The target is a DUF1415 domain-containing protein from Pseudomonadota.

Target sequence: MLDKKIVIQQTQCWLDKFIIALNICPFASKERDKGSIRFFVDENSNLANVLENFVLECERLDQNDEIETTLFILGAMAEDFEDYLDFLDIANQLLISQGYEGVYQLASFHPQYMFAESEKDEAANYTNRSPYPMLHIIREESLEKALLTYPNPELIPENNIALCRKMGVEKTQAILSACLASS

Starting binder sequence: PPGGYSEEEMPRRLRDLFDDVFADPETRRKFEYFDANPELADTPEEKALQRRLAELFKEKLAERR

A model of the two together, with the target as the first chain:
Amino acid sequence: MLDKKIVIQQTQCWLDKFIIALNICPFASKERDKGSIRFFVDENSNLANVLENFVLECERLDQNDEIETTLFILGAMAEDFEDYLDFLDIANQLLISQGYEGVYQLASFHPQYMFAESEKDEAANYTNRSPYPMLHIIREESLEKALLTYPNPELIPENNIALCRKMGVEKTQAILSACLASS
Amino acid sequence: PPGGYSEEEMPRRLRDLFDDVFADPETRRKFEYFDANPELADTPEEKALQRRLAELFKEKLAERR
């Protein structure tokens, strides 16, 4: 049985030790410090139940301004990366179907994340590798505002790739492994 | 409920989509079976249901575009 508290602690470690520490998402430290990042762990293995909870979490964002963004963690499904990609496609289409086009967007993270046409062991893949499969539910308005004041935001993905390549797979993997080993 | 979520308070648009996906009686019976038997998760039969559900969700969402 998956322990939600442990999953959240491991994900917080990844957020602090990888995402914020390496400036992968330069906007994350502010929201972490404000306590405005919601961690939601879905323990369902059934796609339909997970999709229901996903829409309900979007409604939660509608109703709760104090939640800036949600990390929707898949605790019991989509361990296979191809299954995750199917889920991601459905979730994106579901956002549109439920009237959230232009309101929320999804950033993808998965333990086995792989860029298109990349090798599995290529260091750049670690820009989007995480302890658990998850969706980062982002308010488009908030992202737009953040990008207006950030110099050269178009370079963020390229800088992240270059950093992960400079560090190499051994170092990036060690950070993630340490977070998974911590309680 | 606080935060606006529960199984019983599914939004109407989401309910309409789910009604379409589960209109097939065999799919609905299999979903109910595995929902009641979570220890059977990750069996080949359960994975086949999830793949079928993914296909149905993609189909019904495409109809709504």
């Amino acid at each position: 049985m998956l322990d939600k508290k442990i999953v959240i602690q491991q994900t917080q470690c990844w957020l602090d030790k990888f995402i914020i520490a390496l400036n992968i998402c330069p906007f994350a430290s502010k929201e972490r410090d404000k306590g405005s990042i919601r961690f939601f762990v879905d323990e369902n293995s059934n796609l339909a139940n997970v999709l229901e909870n996903f829409v309900l979490e979007c409604e939660r964002l509608d109703q709760n301004d104090e939640i800036e963004t949600t990390l929707f963690i898949l605790g019991a499904m989509a361990e296979d990366f191809e299954d995750y990609l199917d889920f991601l496609d459905i979730a994106n289409q579901l956002l549109i179907s439920q009237g959230y086009e232009g309101v929320y967007q999804l950033a993808s993270f998965h333990p086995q994340y792989m860029f298109a046409e990349s090798e599995k062991d290529e260091a750049a893949n670690y820009t989007n590798r995480s302890p658990y499969p998850m969706l980062h539910i982002i308010r488009e308005e908030s992202l737009e505002k953040a990008l207006l004041t950030y110099p050269n935001p178009e370079l963020i993905p390229e800088n992240n790739i270059a950093l992960c390549r400079k560090m190499g797979v051994e170092k990036t993997q060690a950070i993630l492994s340490a977070c998974l080993a911590s309680s | 409920p606080p935060g606006g979520y529960s199984e019983e308070e599914m939004p109407r648009r989401l309910r309409d989509l789910f009604d379409d996906v589960f209109a097939d009686p065999e799919t609905r019976r299999k979903f109910e079976y595995f929902d009641a038997n979570p220890e059977l998760a990750d069996t080949p039969e359960e994975k086949a249901l999830q793949r079928r559900l993914a296909e149905l969700f993609k189909e019904k969402l495409a109809e709504r575009r």

All structures and binding outcomes below are computed from models of the complex, not measured.

## Mutant 1: Y5V/Q50L

Binder Tyr5 grazes target Leu56 and Arg60, while Gln50 rests on target Asn46 and hydrogen-bonds to the Leu47 backbone. The binder carrying Y5V/Q50L is predicted to greatly underperform the baseline, here the starting design. No reliable placement emerges. Leucine cannot make the glutamine's hydrogen bond, although losing the tyrosine ring may also matter.

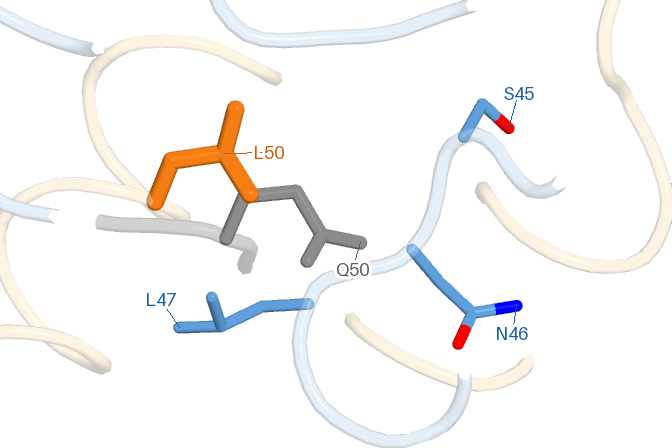
Q50L near target Ser45, Asn46 and Leu47, with the old side chain gray, the new one orange and target residues blue. Dashes in these pictures mark polar contacts in a single prediction; a bond that most other predictions lack is treated as absent in the text.

## Mutant 2: R13F/F57E

Binder Arg13 contacts target Gln98 and bonds to its backbone; Phe57 lies against target Leu47, Ala48, Leu51 and Ile90. R13F/F57E is expected to make the binder far inferior to the baseline. The complex is left uncertain, plausibly because a carboxylate faces a hydrophobic patch and phenylalanine cannot replace arginine as a hydrogen-bond donor.

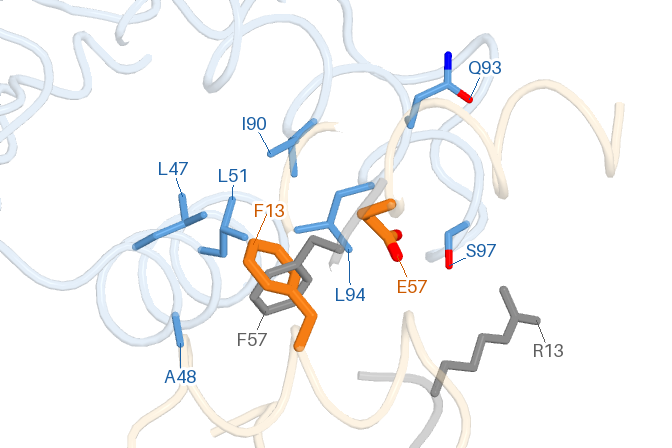
R13F/F57E overlaid on the baseline pose, near target Leu47, Leu51, Ile90 and Ser97.

## Mutant 3: A41I/A54L

Binder Ala41 only brushes target Ser45, as Ala54 does Leu47 and Ile90. The modeled A41I/A54L complex is less tight than the baseline. Ile41 packs against target Ser45 and Leu54 against Leu47, Asp86 and Ile90, but binder Leu14 loses target Leu94. The added bulk may disturb how the helices sit.

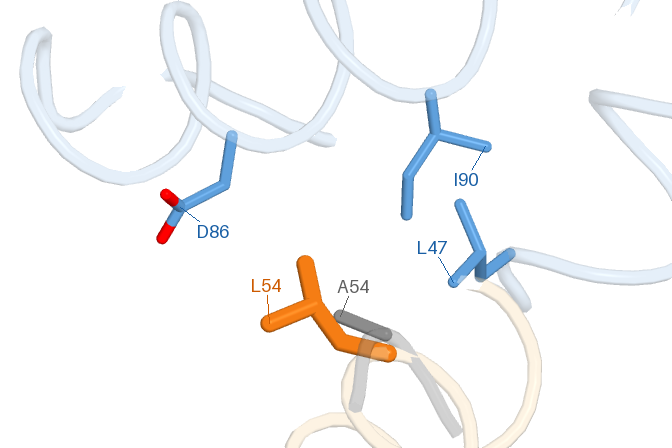
A54L beside target Leu47, Asp86 and Ile90.

## Mutant 4: L14M/F18N

In the binder's first helix, Leu14 meets target Glu52, Val55, Leu94 and Gln98, and Phe18 covers Ala48 and Glu52. With L14M/F18N, predicted binding falls far below the baseline, and no dependable pose is found. A more flexible side chain and a small polar one probably cover this surface poorly.

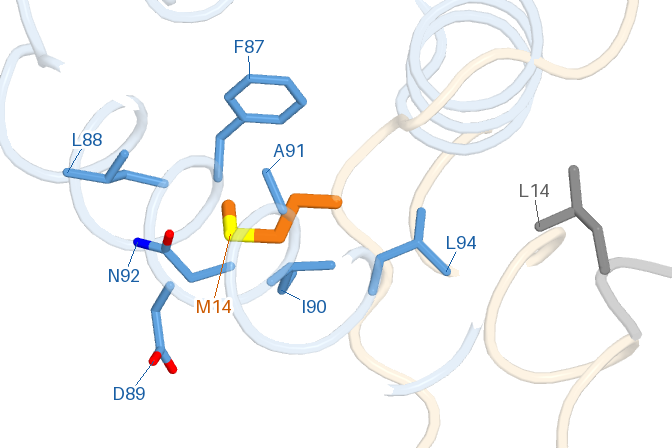
L14M overlaid on the baseline pose, with target residues including Phe87, Ile90 and Leu94.

## Mutant 5: L17H/L61I

Binder Leu17 lies just within reach of target Leu94, and Leu61 packs against Gln93 and Leu94. L17H/L61I leaves the binder inferior to the baseline in predicted binding. His17 hydrogen-bonds to target Ser97, but Ile61 keeps only Gln93, and binder Leu14 parts from target Gln98. The new bond apparently does not repay the lost contacts.

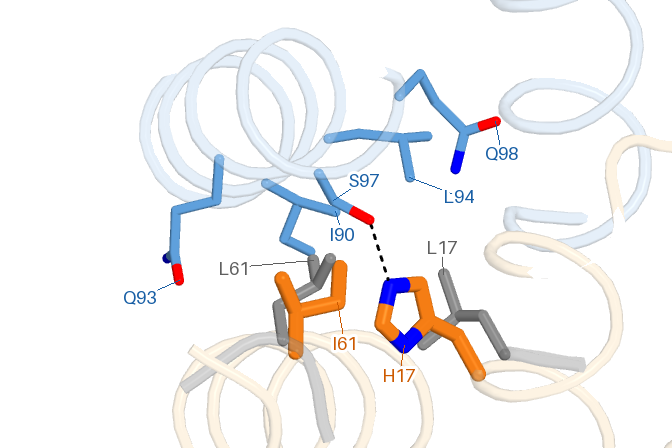
L17H/L61I near target Gln93, Leu94, Ser97 and Gln98.

## Mutant 6: P11L/L17V

Binder Pro11 skims target Val55, Glu59 and Gln98, and Leu17 skims Leu94. The P11L/L17V variant is computed to bind much less tightly than the baseline. Leu11 only grazes target Leu56, Val17 has no lasting contact, and the binder shifts. Its Arg13 and Leu14 stop packing on target Gln98, while its Tyr5 and Met10 find new partners. These peripheral positions may help set the placement of the first helix.

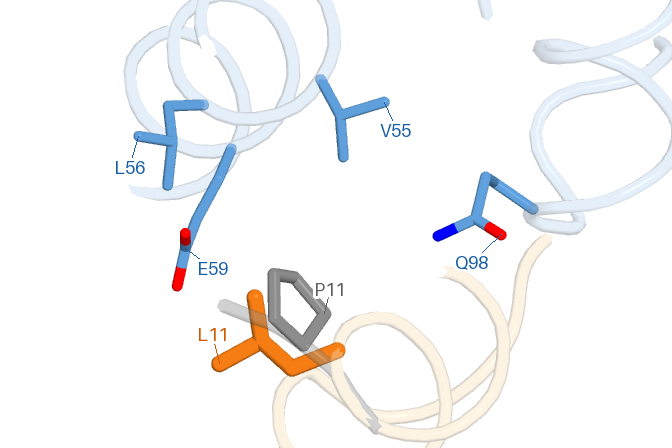
P11L near target Val55, Leu56, Glu59 and Gln98.

## Mutant 7: E46D/F57L

Binder Glu46 hardly reaches target Ser45, whereas Phe57 occupies the patch of Leu47, Ala48, Leu51 and Ile90. The binder carrying E46D/F57L is predicted to underperform the baseline. Asp46 makes no steady contact, Leu57 misses target Ala48, and binder Leu14 loses target Gln98. Leucine likely fills the patch less completely than the ring.

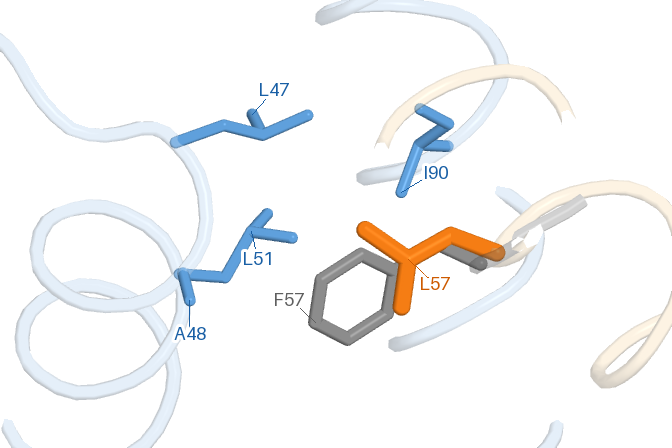
F57L against target Leu47, Ala48, Leu51 and Ile90.

## Mutant 8: F31L/D35P

In the binder's second helix, Phe31 leans on target Asn46 and Ala48, and Asp35 hydrogen-bonds to Asn49. F31L/D35P is expected to make binding far poorer than the baseline's. The model gives no trustworthy arrangement. Proline removes the hydrogen-bonding side chain and may distort the helix, and the missing ring could add to the cost.

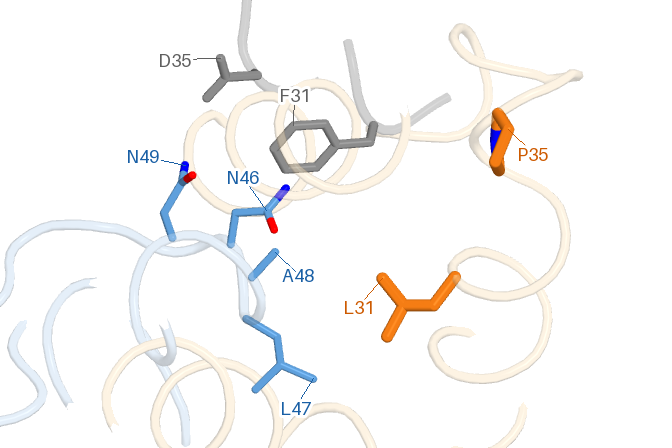
F31L/D35P overlaid on the baseline pose, beside target Asn46 through Asn49.

## Mutant 9: M10R/F31H

Binder Met10 packs against target Glu52, and Phe31 against Asn46 and Ala48. The modeled M10R/F31H complex is tighter than the baseline, and this mutant becomes the new baseline. In a shifted pose, Arg10 packs on target Gln98 and Tyr100, hydrogen-bonding to the former's backbone and to the latter. His31 bonds to target Asn46, and binder Tyr5 settles on target Gln98 and Gly99. These polar links seem to outweigh packing lost by binder Arg13 and Leu14, though neither mutation can be credited alone.

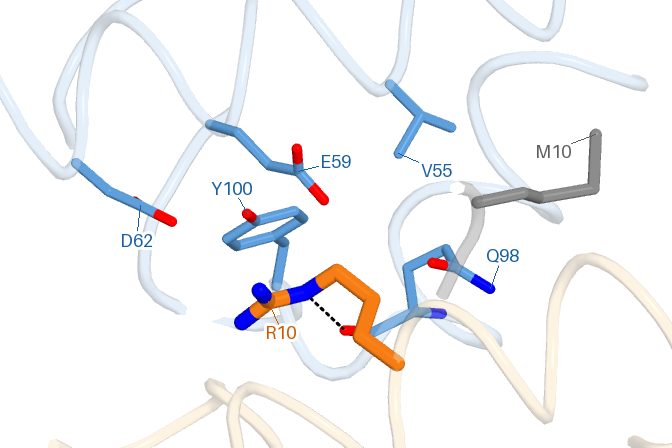
M10R near target Glu59, Gln98 and Tyr100, with the old binder overlaid on the new pose.

## Mutant 10: H31N/L61V

Binder His31 hydrogen-bonds to target Asn46, and Leu61 now spans Ile90, Gln93 and Leu94. H31N/L61V is predicted to be inferior to the baseline. Asn31 preserves the bond, but Val61 loses target Ile90. As with isoleucine, a β-branched residue at 61 may fit less well than leucine.

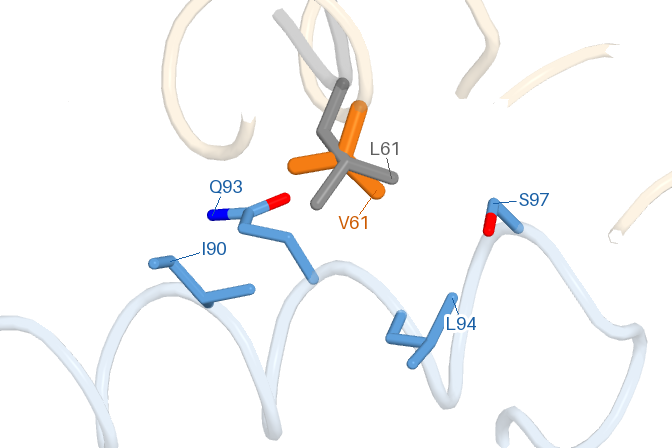
L61V near target Ile90, Gln93 and Leu94.

## Mutant 11: L14V/K58Q

Binder Leu14 contacts target Val55 and Gln98; Lys58 lies along Asp86 and Ile90 and forms a salt bridge with Asp86. The L14V/K58Q variant is computed to bind less tightly than the baseline. Val14 keeps the same partners, while Gln58 retains target Ile90 and hydrogen-bonds to Asp89. A neutral bond is probably a poor substitute for the charge pair on this acidic stretch.

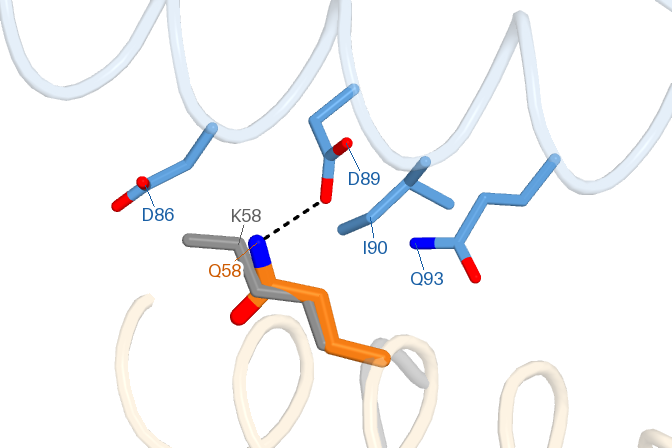
K58Q near target Asp86, Asp89 and Ile90.

## Mutant 12: L17F/F57L

Binder Leu17 sits at the fringe of target Leu94, while Phe57 covers Leu47, Ala48, Leu51 and Ile90. The binder carrying L17F/F57L is predicted to fall well short of the baseline. Phe17 gains packing on target Leu94, but Leu57 keeps only Leu47 and Leu51. Binder Arg51 loses its salt bridge to target Asp83, and binder Arg10 and Lys58 lose packing. A ring at 17 apparently cannot compensate for one removed at 57.

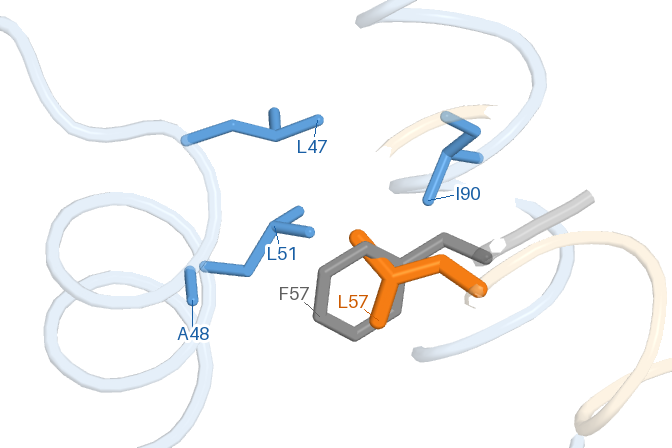
F57L beside target Leu47, Ala48, Leu51 and Ile90.

## Mutant 13: D35L/A54V

Binder Asp35 hydrogen-bonds to target Asn49, and Ala54 lightly touches Leu47 and Ile90. D35L/A54V makes expected binding inferior to the baseline's. Leu35 packs on target Asn46 and Val54 on Leu47, Asp86 and Ile90, while binder Lys58 gains a salt bridge to target Asp89. These gains leave the result unexplained, though the lost Asn49 bond or crowding at 54 may contribute.

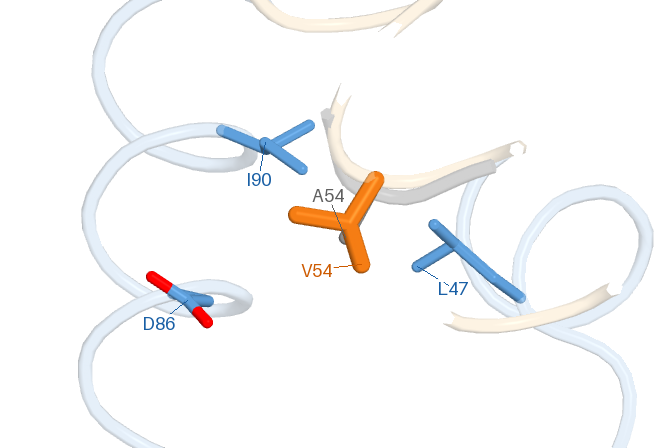
A54V beside target Leu47, Asp86 and Ile90.

## Mutant 14: Y5F/L14K

Binder Tyr5 rests on target Gln98 and Gly99, and Leu14 on Val55 and Gln98. The modeled Y5F/L14K complex is much weaker than the baseline. Lys14 keeps target Val55 and forms a salt bridge with Glu52, but Phe5 disengages, and binder Arg10 loses its bonds to target Gln98 and Tyr100. Weakened anchoring around Gln98 likely outweighs the new charge pair.

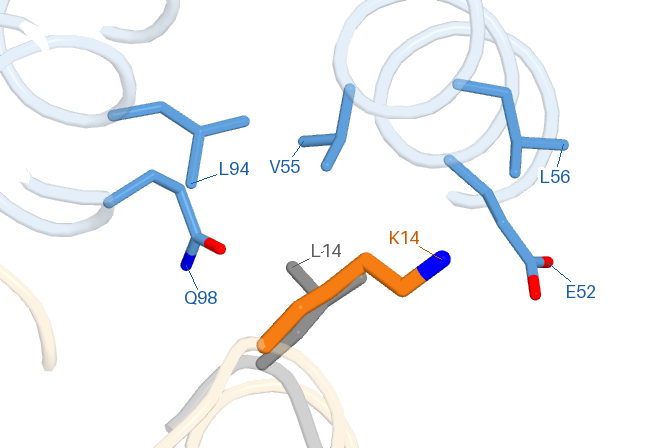
L14K near target Glu52, Val55 and Gln98.

## Mutant 15: A54T/F57E

Binder Ala54 borders target Leu47 and Ile90, which Phe57 contacts along with Ala48 and Leu51. With A54T/F57E, the binder is predicted to greatly underperform the baseline. Its position on the target cannot be resolved. Both mutants containing Glu57 behave this way, suggesting that the hydrophobic patch tolerates charge poorly.

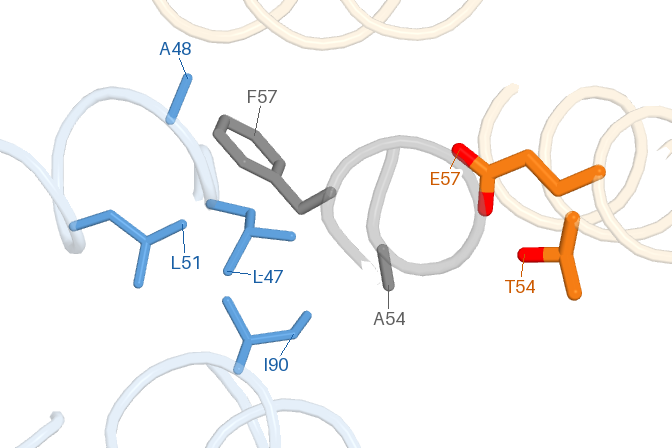
A54T/F57E overlaid on the baseline pose, near target Leu47, Ala48, Leu51 and Ile90.

## Mutant 16: G3S/F18Y

Binder Gly3 loosely borders target Gln98, Gly99, Tyr100 and Val103, and Phe18 packs on Ala48. G3S/F18Y makes the binder superior to the baseline in predicted binding, and both mutations are carried forward. Ser3 bonds to the backbone of target Gln98 and packs on Tyr100. Tyr18 keeps target Ala48 and hydrogen-bonds to the backbone at Ala48 and Glu52. Binder Arg10 rearranges its bonding to target Gln98 and gives up its bond to Tyr100. The added hydroxyls plausibly secure the binder without sacrificing the ring at 18.

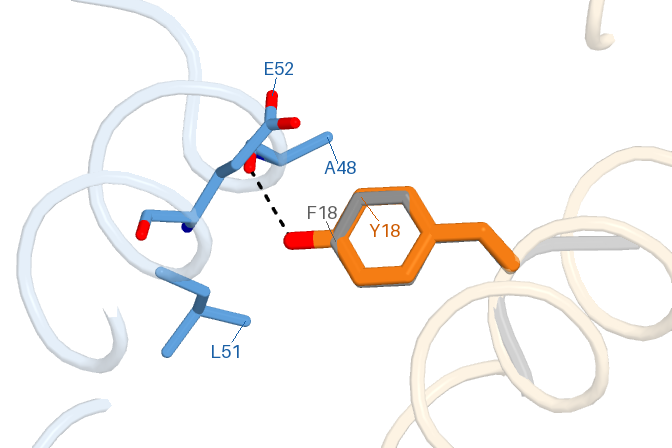
F18Y beside target Ala48, Leu51 and Glu52.

## Mutant 17: R10H/L17I

Binder Arg10 now forms a salt bridge with target Glu59, hydrogen-bonds to Gln98 and packs on Tyr100; Leu17 grazes Leu94. The R10H/L17I variant is computed to bind far less tightly than the baseline. His10 holds no steady contact and Ile17 remains marginal. Binder Pro2 releases target Asp62, and binder Ser3 releases target Gln98 and Tyr100. Shorter and mostly neutral, histidine probably cannot span this site as arginine does.

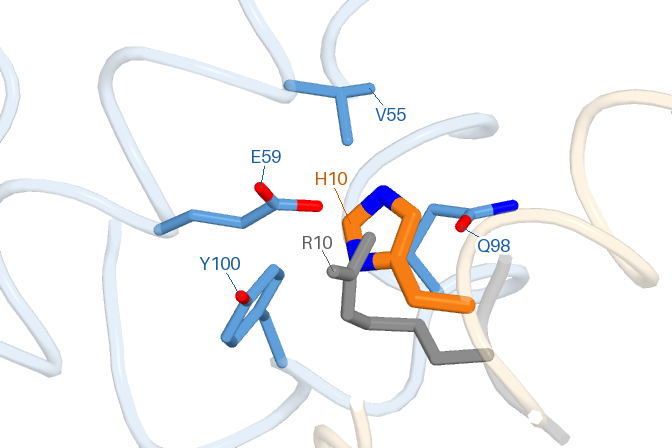
R10H near target Val55, Glu59, Gln98 and Tyr100.

## The final design

The best design is mutant 16, carrying G3S/M10R/F18Y/F31H. It is predicted to bind far better than the starting binder, with a confidently modeled interface.

Final binder sequence: PPSGYSEEERPRRLRDLYDDVFADPETRRKHEYFDANPELADTPEEKALQRRLAELFKEKLAERR

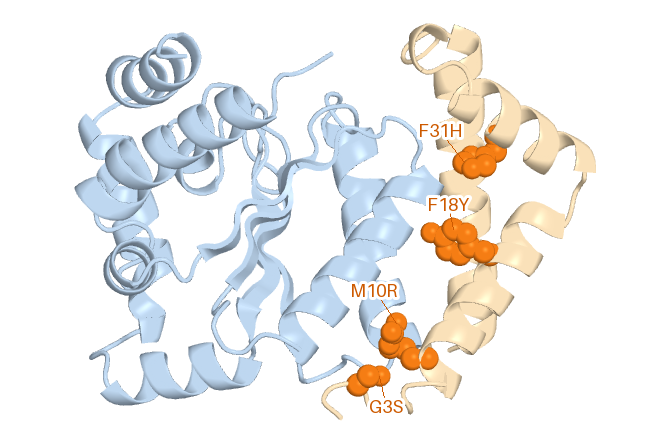
The final complex, with the target pale blue, the binder pale orange and side chains that differ from the start as orange spheres.

## What the target wants

Because mutations were made in pairs, preferences at single positions are inferences. The predictions favor hydrophobic coverage edged by polar links. Binder Phe57 covers target Leu47, Ala48, Leu51 and Ile90, supported by leucines at binder position 14, against target Val55 and Gln98, and 61, against Gln93 and Leu94. Binder position 18 suits tyrosine, which both packs on target Ala48 and bonds to the nearby backbone.

Around target Gln98 to Tyr100, the models favor binder Ser3, Tyr5 and a long, positive Arg10 that also reaches target Glu59. Binder Arg51 and Lys58 complement target Asp83 and Asp86, while binder Asp35 and Gln50 hydrogen-bond to target Asn49 and the Leu47 backbone. His31 arrives in an improved mutant but has no clear contact in the final model.

The predictions disfavor charge or a smaller side chain at binder position 57, β-branching at 61, enlarging Ala54, replacing Leu14 or Leu17, and proline at 35. New contacts are no guarantee of better predicted binding, particularly when the grip around target Gln98 loosens in exchange.